Scientist: The target is a DUF4468 domain-containing protein from Pedobacter, possibly just one domain of it: MKKILLLILIFPFILKGQELQKLQLNYDGFSSVLDSTKKYVIIDIPNKSKADLYKKSQVYFSKLYVNPKEVMTLIDGESITLNGIDKKAVKMKVLYLNPSWDVNYTSTYEFKDNKVRISFSVNRLSTYTGDIFREKMIGDFFNKKGIVRDEKSVKTLNEYVNSVIETYYKSMIKSDDENW

The starting minibinder is: MLEEIFEEFRKVDPKDHEAVKEFLRKYYKKYGEPIVLYLLGNIKKGDYKLFEKYTFLFADVLEEEERKEEE

Folding the sequences together gives this model.
């Protein structure tokens, strides 16, 4: 498993179904594993125009939410921005405990022919036990020098964000007959 | 010594979150994190919900103390 992740950086041109570009959490947010100066990844989706990707993405996101109009901000034909809360999306430890945390996020999907540019920000993380509420920001996982202080939580958030992107990608490469 | 700490702890009102945090902070500063974790573990055996609550409150204390040390 860990050796497979290292190989992803070596094989950028494996066939259709190639390994997706991944985001990685740093002290200032998510950036590309391949180029830390880029706060986004680019996902290649062949044989889809800008307009097709926008429409298909709009349909995809509309199915994910009870009230899509409250989550989605559209720039017609150009981009979709999501402001949502993913309830109990991740487990992160609090001392002995491993509670579920809600992820409050903003993500933006920008379209071009055969390409989607994706950014993802965690606005806050929250959890409850009884009447005790805990809140975390991404900066809480790093010290003042920007060095990771909670490696397991950072790994969990990386896996979460990249899973969101992978699930989106898989939906975009399905045939139109399968994306009802 | 530990018996006396436990008796003091039982007198703290669990609904008074600041009093609980002040108790935990006192013994964290005096004896360190392992002693406080031991106290919390003993509550676990008797009242798991209280253990969870106090564990969250102690996590708050630890983070507050870490921020002070970074200043």
């Amino acid at each position: 498993m860990k050796k497979i992740l290292l190989l992803i950086l070596i094989f950028p041109f494996i066939l259709k179904g190639q390994e997706l570009q991944k985001l990685q959490l740093n002290y200032d947010g998510f950036s590309s594993v391949l180029d830390s100066t880029k706060k986004y990844v680019i996902i290649d989706i062949p044989n889809k125009s800008k307009a097709d990707l926008y429409k298909k993405s709009q349909v995809y996101f509309s199915k994910l939410y009870v009230n899509p109009k409250e989550v989605m901000t559209l720039i017609d034909g150009e981009s979709i921005t999501l402001n949502g809360i993913d309830k109990k999306a991740v487990k992160m430890k609090v001392l002995y405990l491993n509670p579920s945390w809600d992820v409050n996020y903003t993500s933006t999907y920008e379209f071009k022919d055969n390409k989607v540019r994706i950014s993802f920000s965690v606005n806050r993380l929250s959890t409850y036990t009884g009447d005790i509420f805990r809140e975390k920001m991404i900066g809480d996982f790093f010290n003042k020098k920007g060095i990771v202080r909670d490696e397991k939580s950072v790994k969990t958030l990386n896996e979460y964000v990249n899973s969101v992107i992978e699930t989106y990608y898989k939906s975009m490469i399905k045939s139109d007959d399968e994306n009802w | 010594m530990l018996e006396e700490i436990f008796e003091e702890f039982r007198k703290v009102d669990p609904k008074d979150h600041e009093a609980v945090k002040e108790f935990l902070r006192k013994y964290y500063k005096k004896y360190g994190e392992p002693i406080v974790l031991y106290l919390l573990g003993n509550i676990k055996k008797g009242d798991y919900k209280l253990f969870e609550k106090y564990t969250f409150l102690f996590a708050d204390v630890l983070e507050e103390e870490e921020r002070k040390e970074e200043e």

All structures and outcomes here are computed, and none is measured.

What happens with the binder edits Val36 to Ile and Phe56 to Met?

Colleague: That variant is predicted to bind more tightly and becomes the template. Position 36 makes no lasting target contact either way. In helix 4, Met56 keeps most of phenylalanine's packing, including the target's Val94, Leu97 and Ile132, but loses Thr127 and a backbone hydrogen bond to Arg134. Flexible methionine may fit better, though neither edit is tested alone.

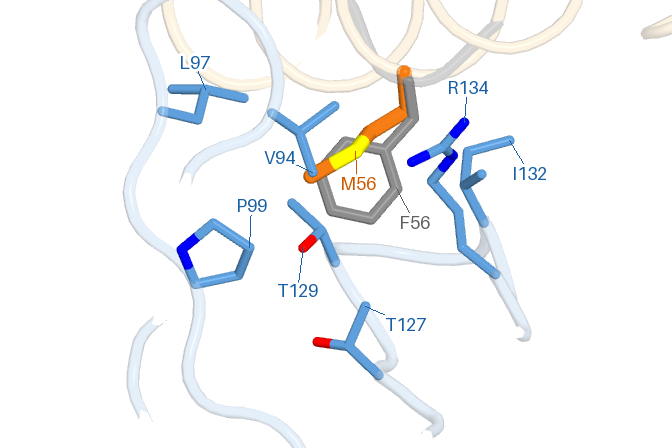
Phe56 to Met, old side chain gray and new orange, with target residues including Val94, Leu97 and Ile132 in blue. In every panel, a dashed line is a polar contact in that particular model; the text follows the consensus of the predictions, so the two can differ.

Scientist: What about Glu52 to Asp, Leu57 to Phe, Glu63 to Asp and Glu71 to Asp?

Colleague: Predicted affinity is far lower, and no reliable pose emerges. In the template, Glu52 rests against the target's Leu97 and Thr129, Leu57 against Ile132, and Glu63 pairs with Arg134 and Lys136. Shorter acids and a bulkier ring could upset that fit.

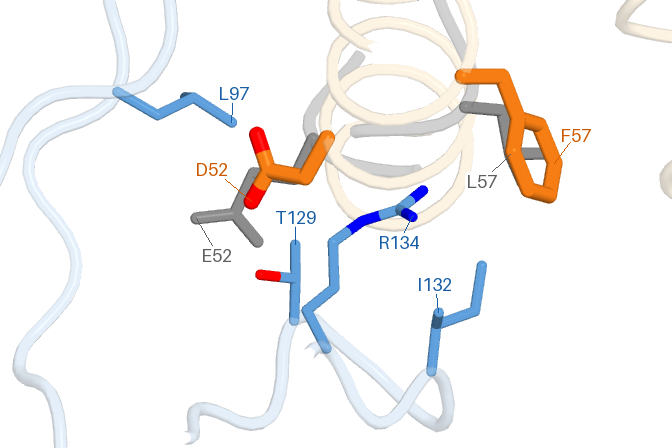
Glu52 to Asp and Leu57 to Phe, with target Leu97, Thr129, Ile132 and Arg134.

Scientist: And Lys53 to Tyr with Asp60 to Thr?

Colleague: The pair is predicted to diminish binding. Tyr53 still touches the target's Ile132 but loses the salt bridge to Asp131, while Thr60 only hydrogen-bonds to Arg134. Giving up charge pairing probably costs something.

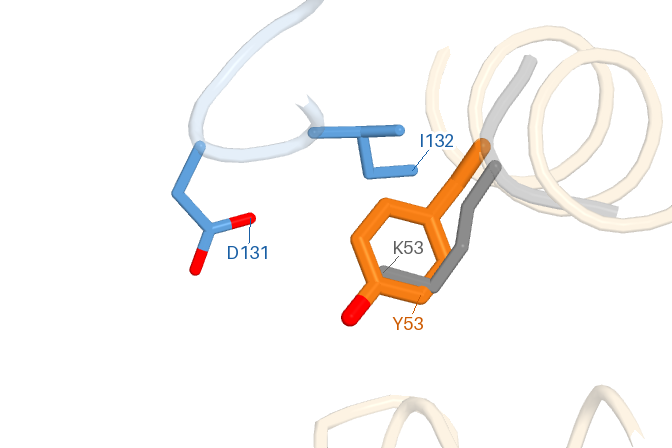
Lys53 to Tyr, with target Asp131 and Ile132.

Scientist: How do Met1 to Gly and Glu66 to Tyr fare?

Colleague: They are predicted to boost binding, so both enter the template. Position 1 stays off the interface, and Tyr66 surrenders a salt bridge to the target's Arg149 without a steady replacement. Binder Leu40 gains packing on target Tyr96, but the contacts don't clearly explain the improvement.

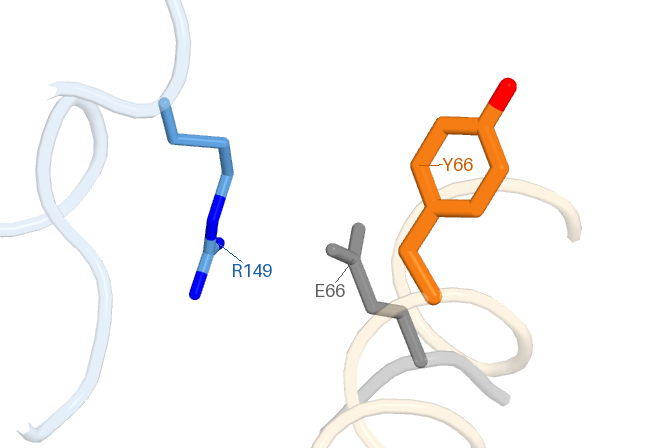
Glu66 to Tyr, with target Arg149.

Scientist: Suppose we change Leu37 to Tyr and Leu57 to Met.

Colleague: The variant is predicted to bind much worse. In helix 3, Tyr37 adds the target's Leu95 to its Tyr96 contact, but Met57 lets go of Ile132, and binder Met56 leaves Leu97. The larger ring may displace neighboring packing, or Leu57 may be missed.

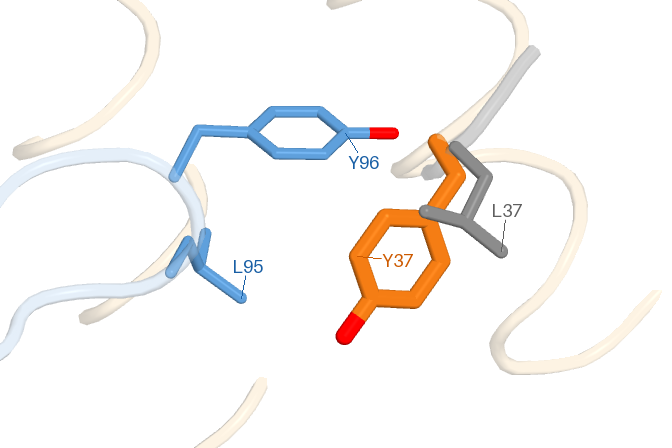
Leu37 to Tyr, with target Leu95 and Tyr96.

Scientist: What do Phe51 to Ser and Asp60 to Gln do?

Colleague: Predicted affinity is much lower. Ser51 trades packing on the target's Leu97 for a hydrogen bond to Tyr96, and neutral Gln60 lies against Arg134 without a salt bridge. The new contacts seem poor substitutes for hydrophobic burial and charge pairing.

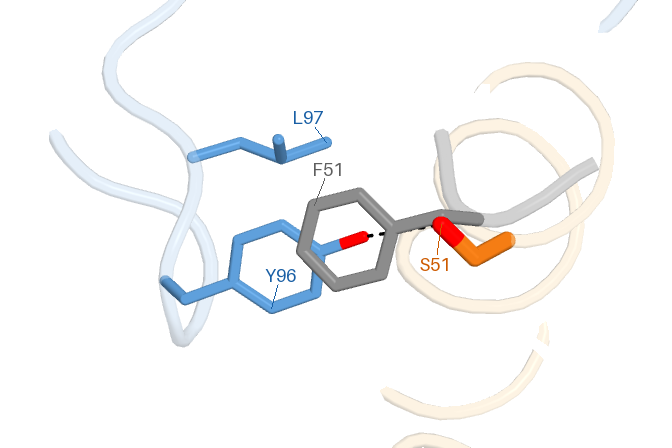
Phe51 to Ser, with target Tyr96 and Leu97.

Scientist: How about Leu37 to Trp with Glu70 to His?

Colleague: This variant is predicted to bind more weakly. Trp37 reaches the target's Leu95 as well as Tyr96, but binder Leu40 and Phe51 lose packing, perhaps through crowding. His70 also drops the salt bridge to target Arg149 and only grazes Lys144.

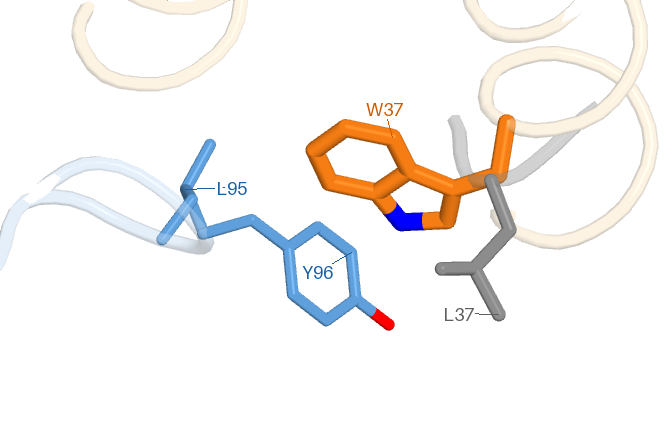
Leu37 to Trp, with target Leu95 and Tyr96.

Scientist: And Asp60 to Glu with Glu70 to Tyr?

Colleague: Predicted affinity is about the same, so the template stays. Both positions lose salt bridges, to the target's Arg134 and Arg149 respectively. Tyr70 makes a backbone hydrogen bond with target Lys144, and binder Glu63 switches from Arg134 and Lys136 to Arg149, which may compensate.

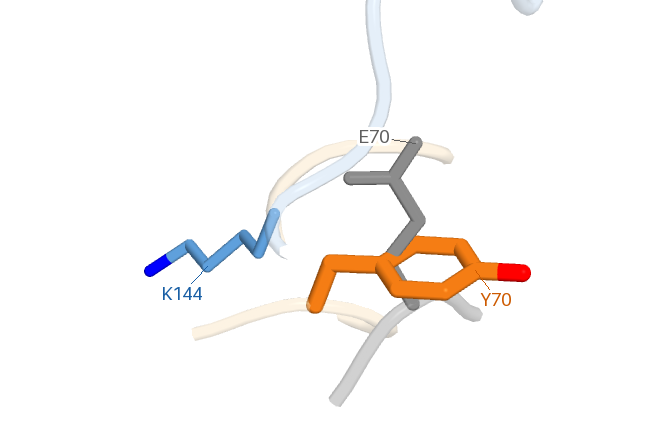
Glu70 to Tyr near target Lys144, with the old binder overlaid on the new pose.

Scientist: What comes of Ala59 to Phe and Glu63 to Asp?

Colleague: They are predicted to diminish binding sharply. Ala59 sits against the target's Leu95, whereas phenylalanine meets Val94, Arg134 and Lys136. Asp63 leaves those last two for Arg149. The ring may intrude where the acid previously paired.

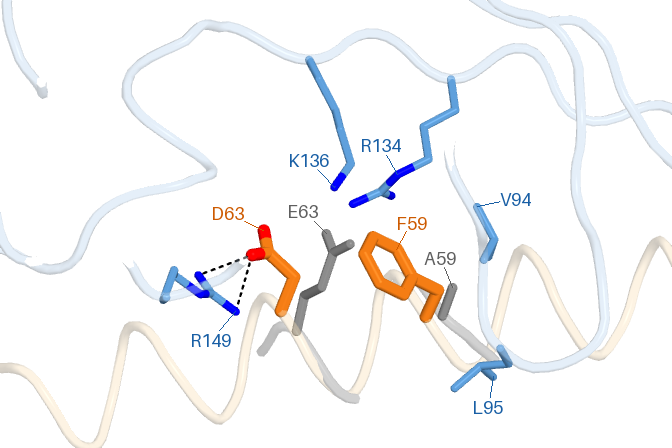
Ala59 to Phe and Glu63 to Asp, with target Val94, Leu95, Arg134, Lys136 and Arg149.

Scientist: Consider Glu3 to Met, Phe6 to Leu, Tyr38 to Gln and Gly41 to Leu.

Colleague: This variant is predicted to bind better and becomes the template. Only Leu41 steadily touches the target, packing on Tyr96 where glycine offered no side chain. Binder Phe51 joins it there. A fuller hydrophobic cradle for that ring is a plausible reason, although the other edits could contribute through the fold.

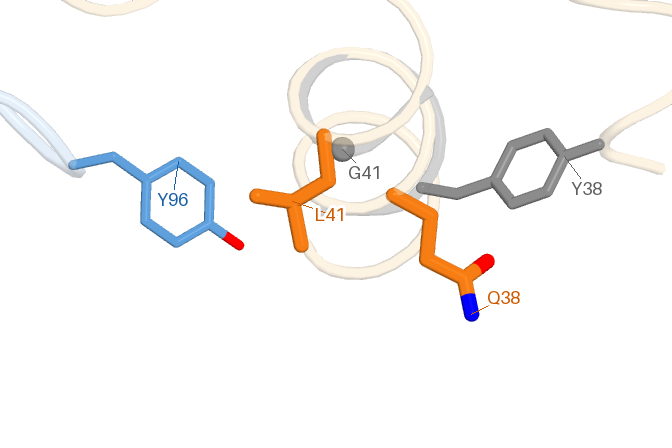
Gly41 to Leu and Tyr38 to Gln, with target Tyr96.

Scientist: What about Phe58 to Ile with Glu63 to Asp?

Colleague: Predicted affinity is lower. Ile58 keeps contact with the target's Leu95. Glu63 pairs with target Arg149 in this template, while Asp63 pairs with Arg134 and Lys136. Binder Leu37, Met56 and Leu62 each lose some packing, which may outweigh those salt bridges.

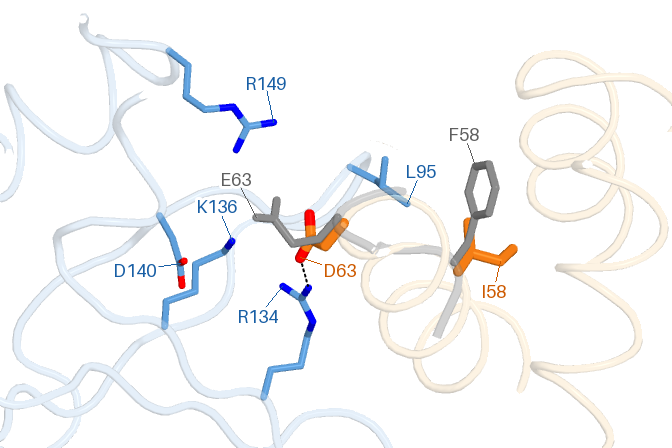
Glu63 to Asp and Phe58 to Ile, with target Leu95, Arg134, Lys136, Asp140 and Arg149.

Scientist: And Leu37 to Ile with Arg67 to Tyr?

Colleague: The variant is predicted to bind far more weakly. Tyr67 forfeits arginine's salt bridge to the target's Asp140. Ile37 still touches target Tyr96, but binder Leu40, Leu41 and Phe51 come away from it. Either the missing charge or isoleucine's different branching could be responsible.

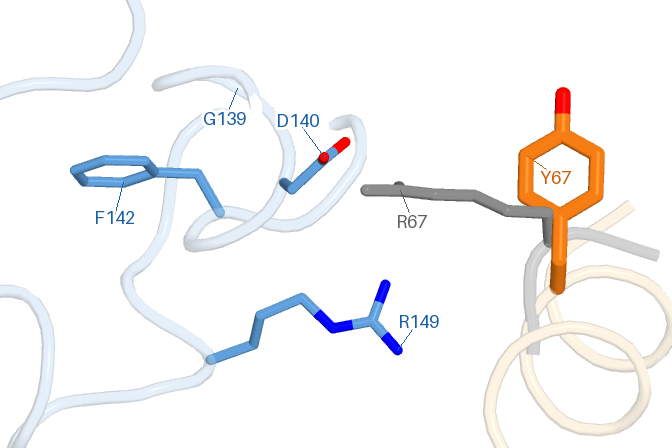
Arg67 to Tyr, with target Gly139, Asp140, Phe142 and Arg149.

Scientist: Take Leu41 to Asp, Phe51 to Glu, Glu52 to Ala and Glu71 to Asp.

Colleague: Together they are predicted to diminish binding greatly. Asp41 loses the target's Tyr96, Glu51 hydrogen-bonds to it but abandons Leu97, and Ala52 scarcely reaches Leu97 or Thr129. Asp71 gains a salt bridge to target Lys144, apparently too little to offset placing acids on a hydrophobic patch.

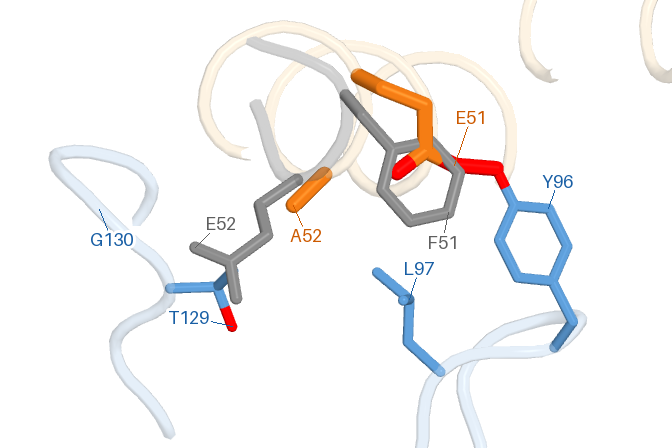
Glu52 to Ala and Phe51 to Glu, with target Tyr96, Leu97, Thr129 and Gly130.

Scientist: What happens with Leu62 to Asp, Tyr66 to Met, Glu70 to Met and Glu71 to Lys?

Colleague: That variant is predicted to bind far worse, and its placement is uncertain. In the template, Leu62 covers the target's Leu95, Tyr66 now lies against Arg149, and Glu70 hydrogen-bonds to the Lys144 backbone. An acid beside that leucine, or a lysine near Lys144, could be unfavorable.

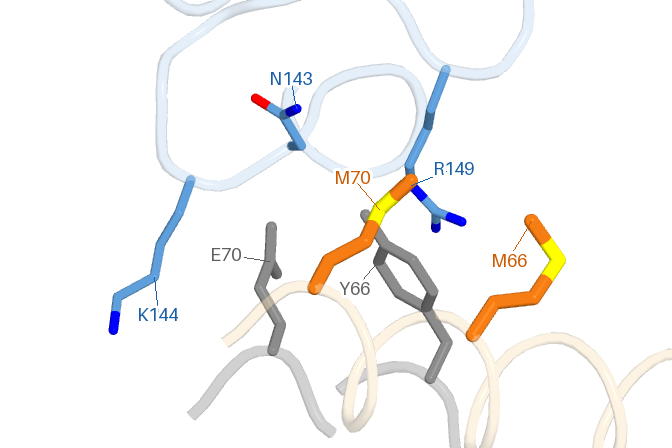
Glu70 to Met and Tyr66 to Met, with target Asn143, Lys144 and Arg149.

Scientist: And Leu40 to Val with Glu63 to Ser?

Colleague: Predicted affinity is far lower. Ser63 loses the salt bridge to the target's Arg149. The smaller Val40 still meets target Tyr96, but binder Leu41 and Phe51 no longer do, suggesting a looser cradle.

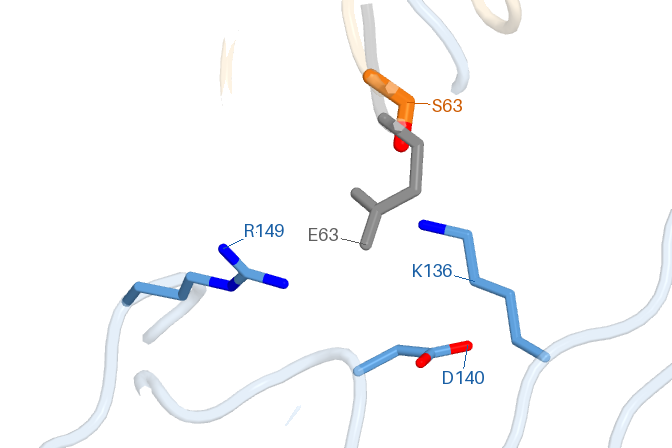
Glu63 to Ser, with target Lys136, Asp140 and Arg149.

Scientist: Which design comes out best overall?

Colleague: The template carrying Gly1, Met3, Leu6, Ile36, Gln38, Leu41, Met56 and Tyr66. It is predicted to bind far more tightly than the start, with a confidently modelled interface: GLMEILEEFRKVDPKDHEAVKEFLRKYYKKYGEPIILQLLLNIKKGDYKLFEKYTMLFADVLEEEYRKEEE

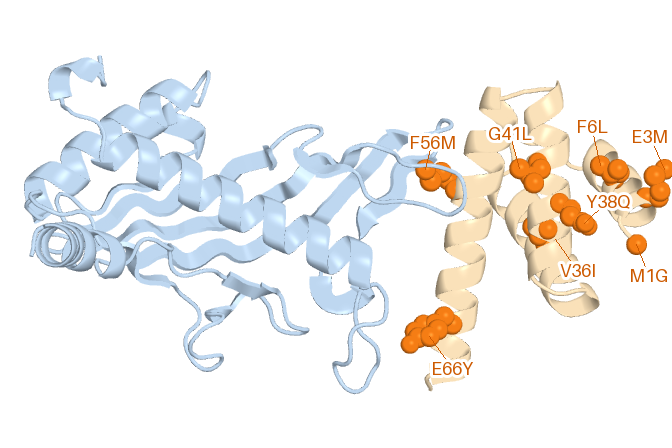
The whole final complex, target pale blue and binder pale orange, with side chains that differ from the start as orange spheres.

Scientist: So what does this target want from a binder?

Colleague: The predictions favor hydrophobic cover for its Val94 to Leu97 loop. Binder Leu37, Leu40, Leu41 and Phe51 surround target Tyr96, while Thr55, Phe58 and Leu62 meet Leu95. Binder Met56 and Leu57 cover target Ile132, and Glu52 lies against Leu97.

Further along helix 4, they favor complementary charges: binder Asp60 for target Arg134, Glu63 for Arg149 and Arg67 for Asp140, with Tyr66 packing on Arg149. Positions 60 and 70 tolerate a joint change to glutamate and tyrosine.

They disfavor variants with large rings at binder positions 37 or 59, polar residues at 41, 51 or 62, shorter side chains at 52 or 63, or neutral ones at 60 or 67. Every edit comes with others, so these single-position preferences remain inferences.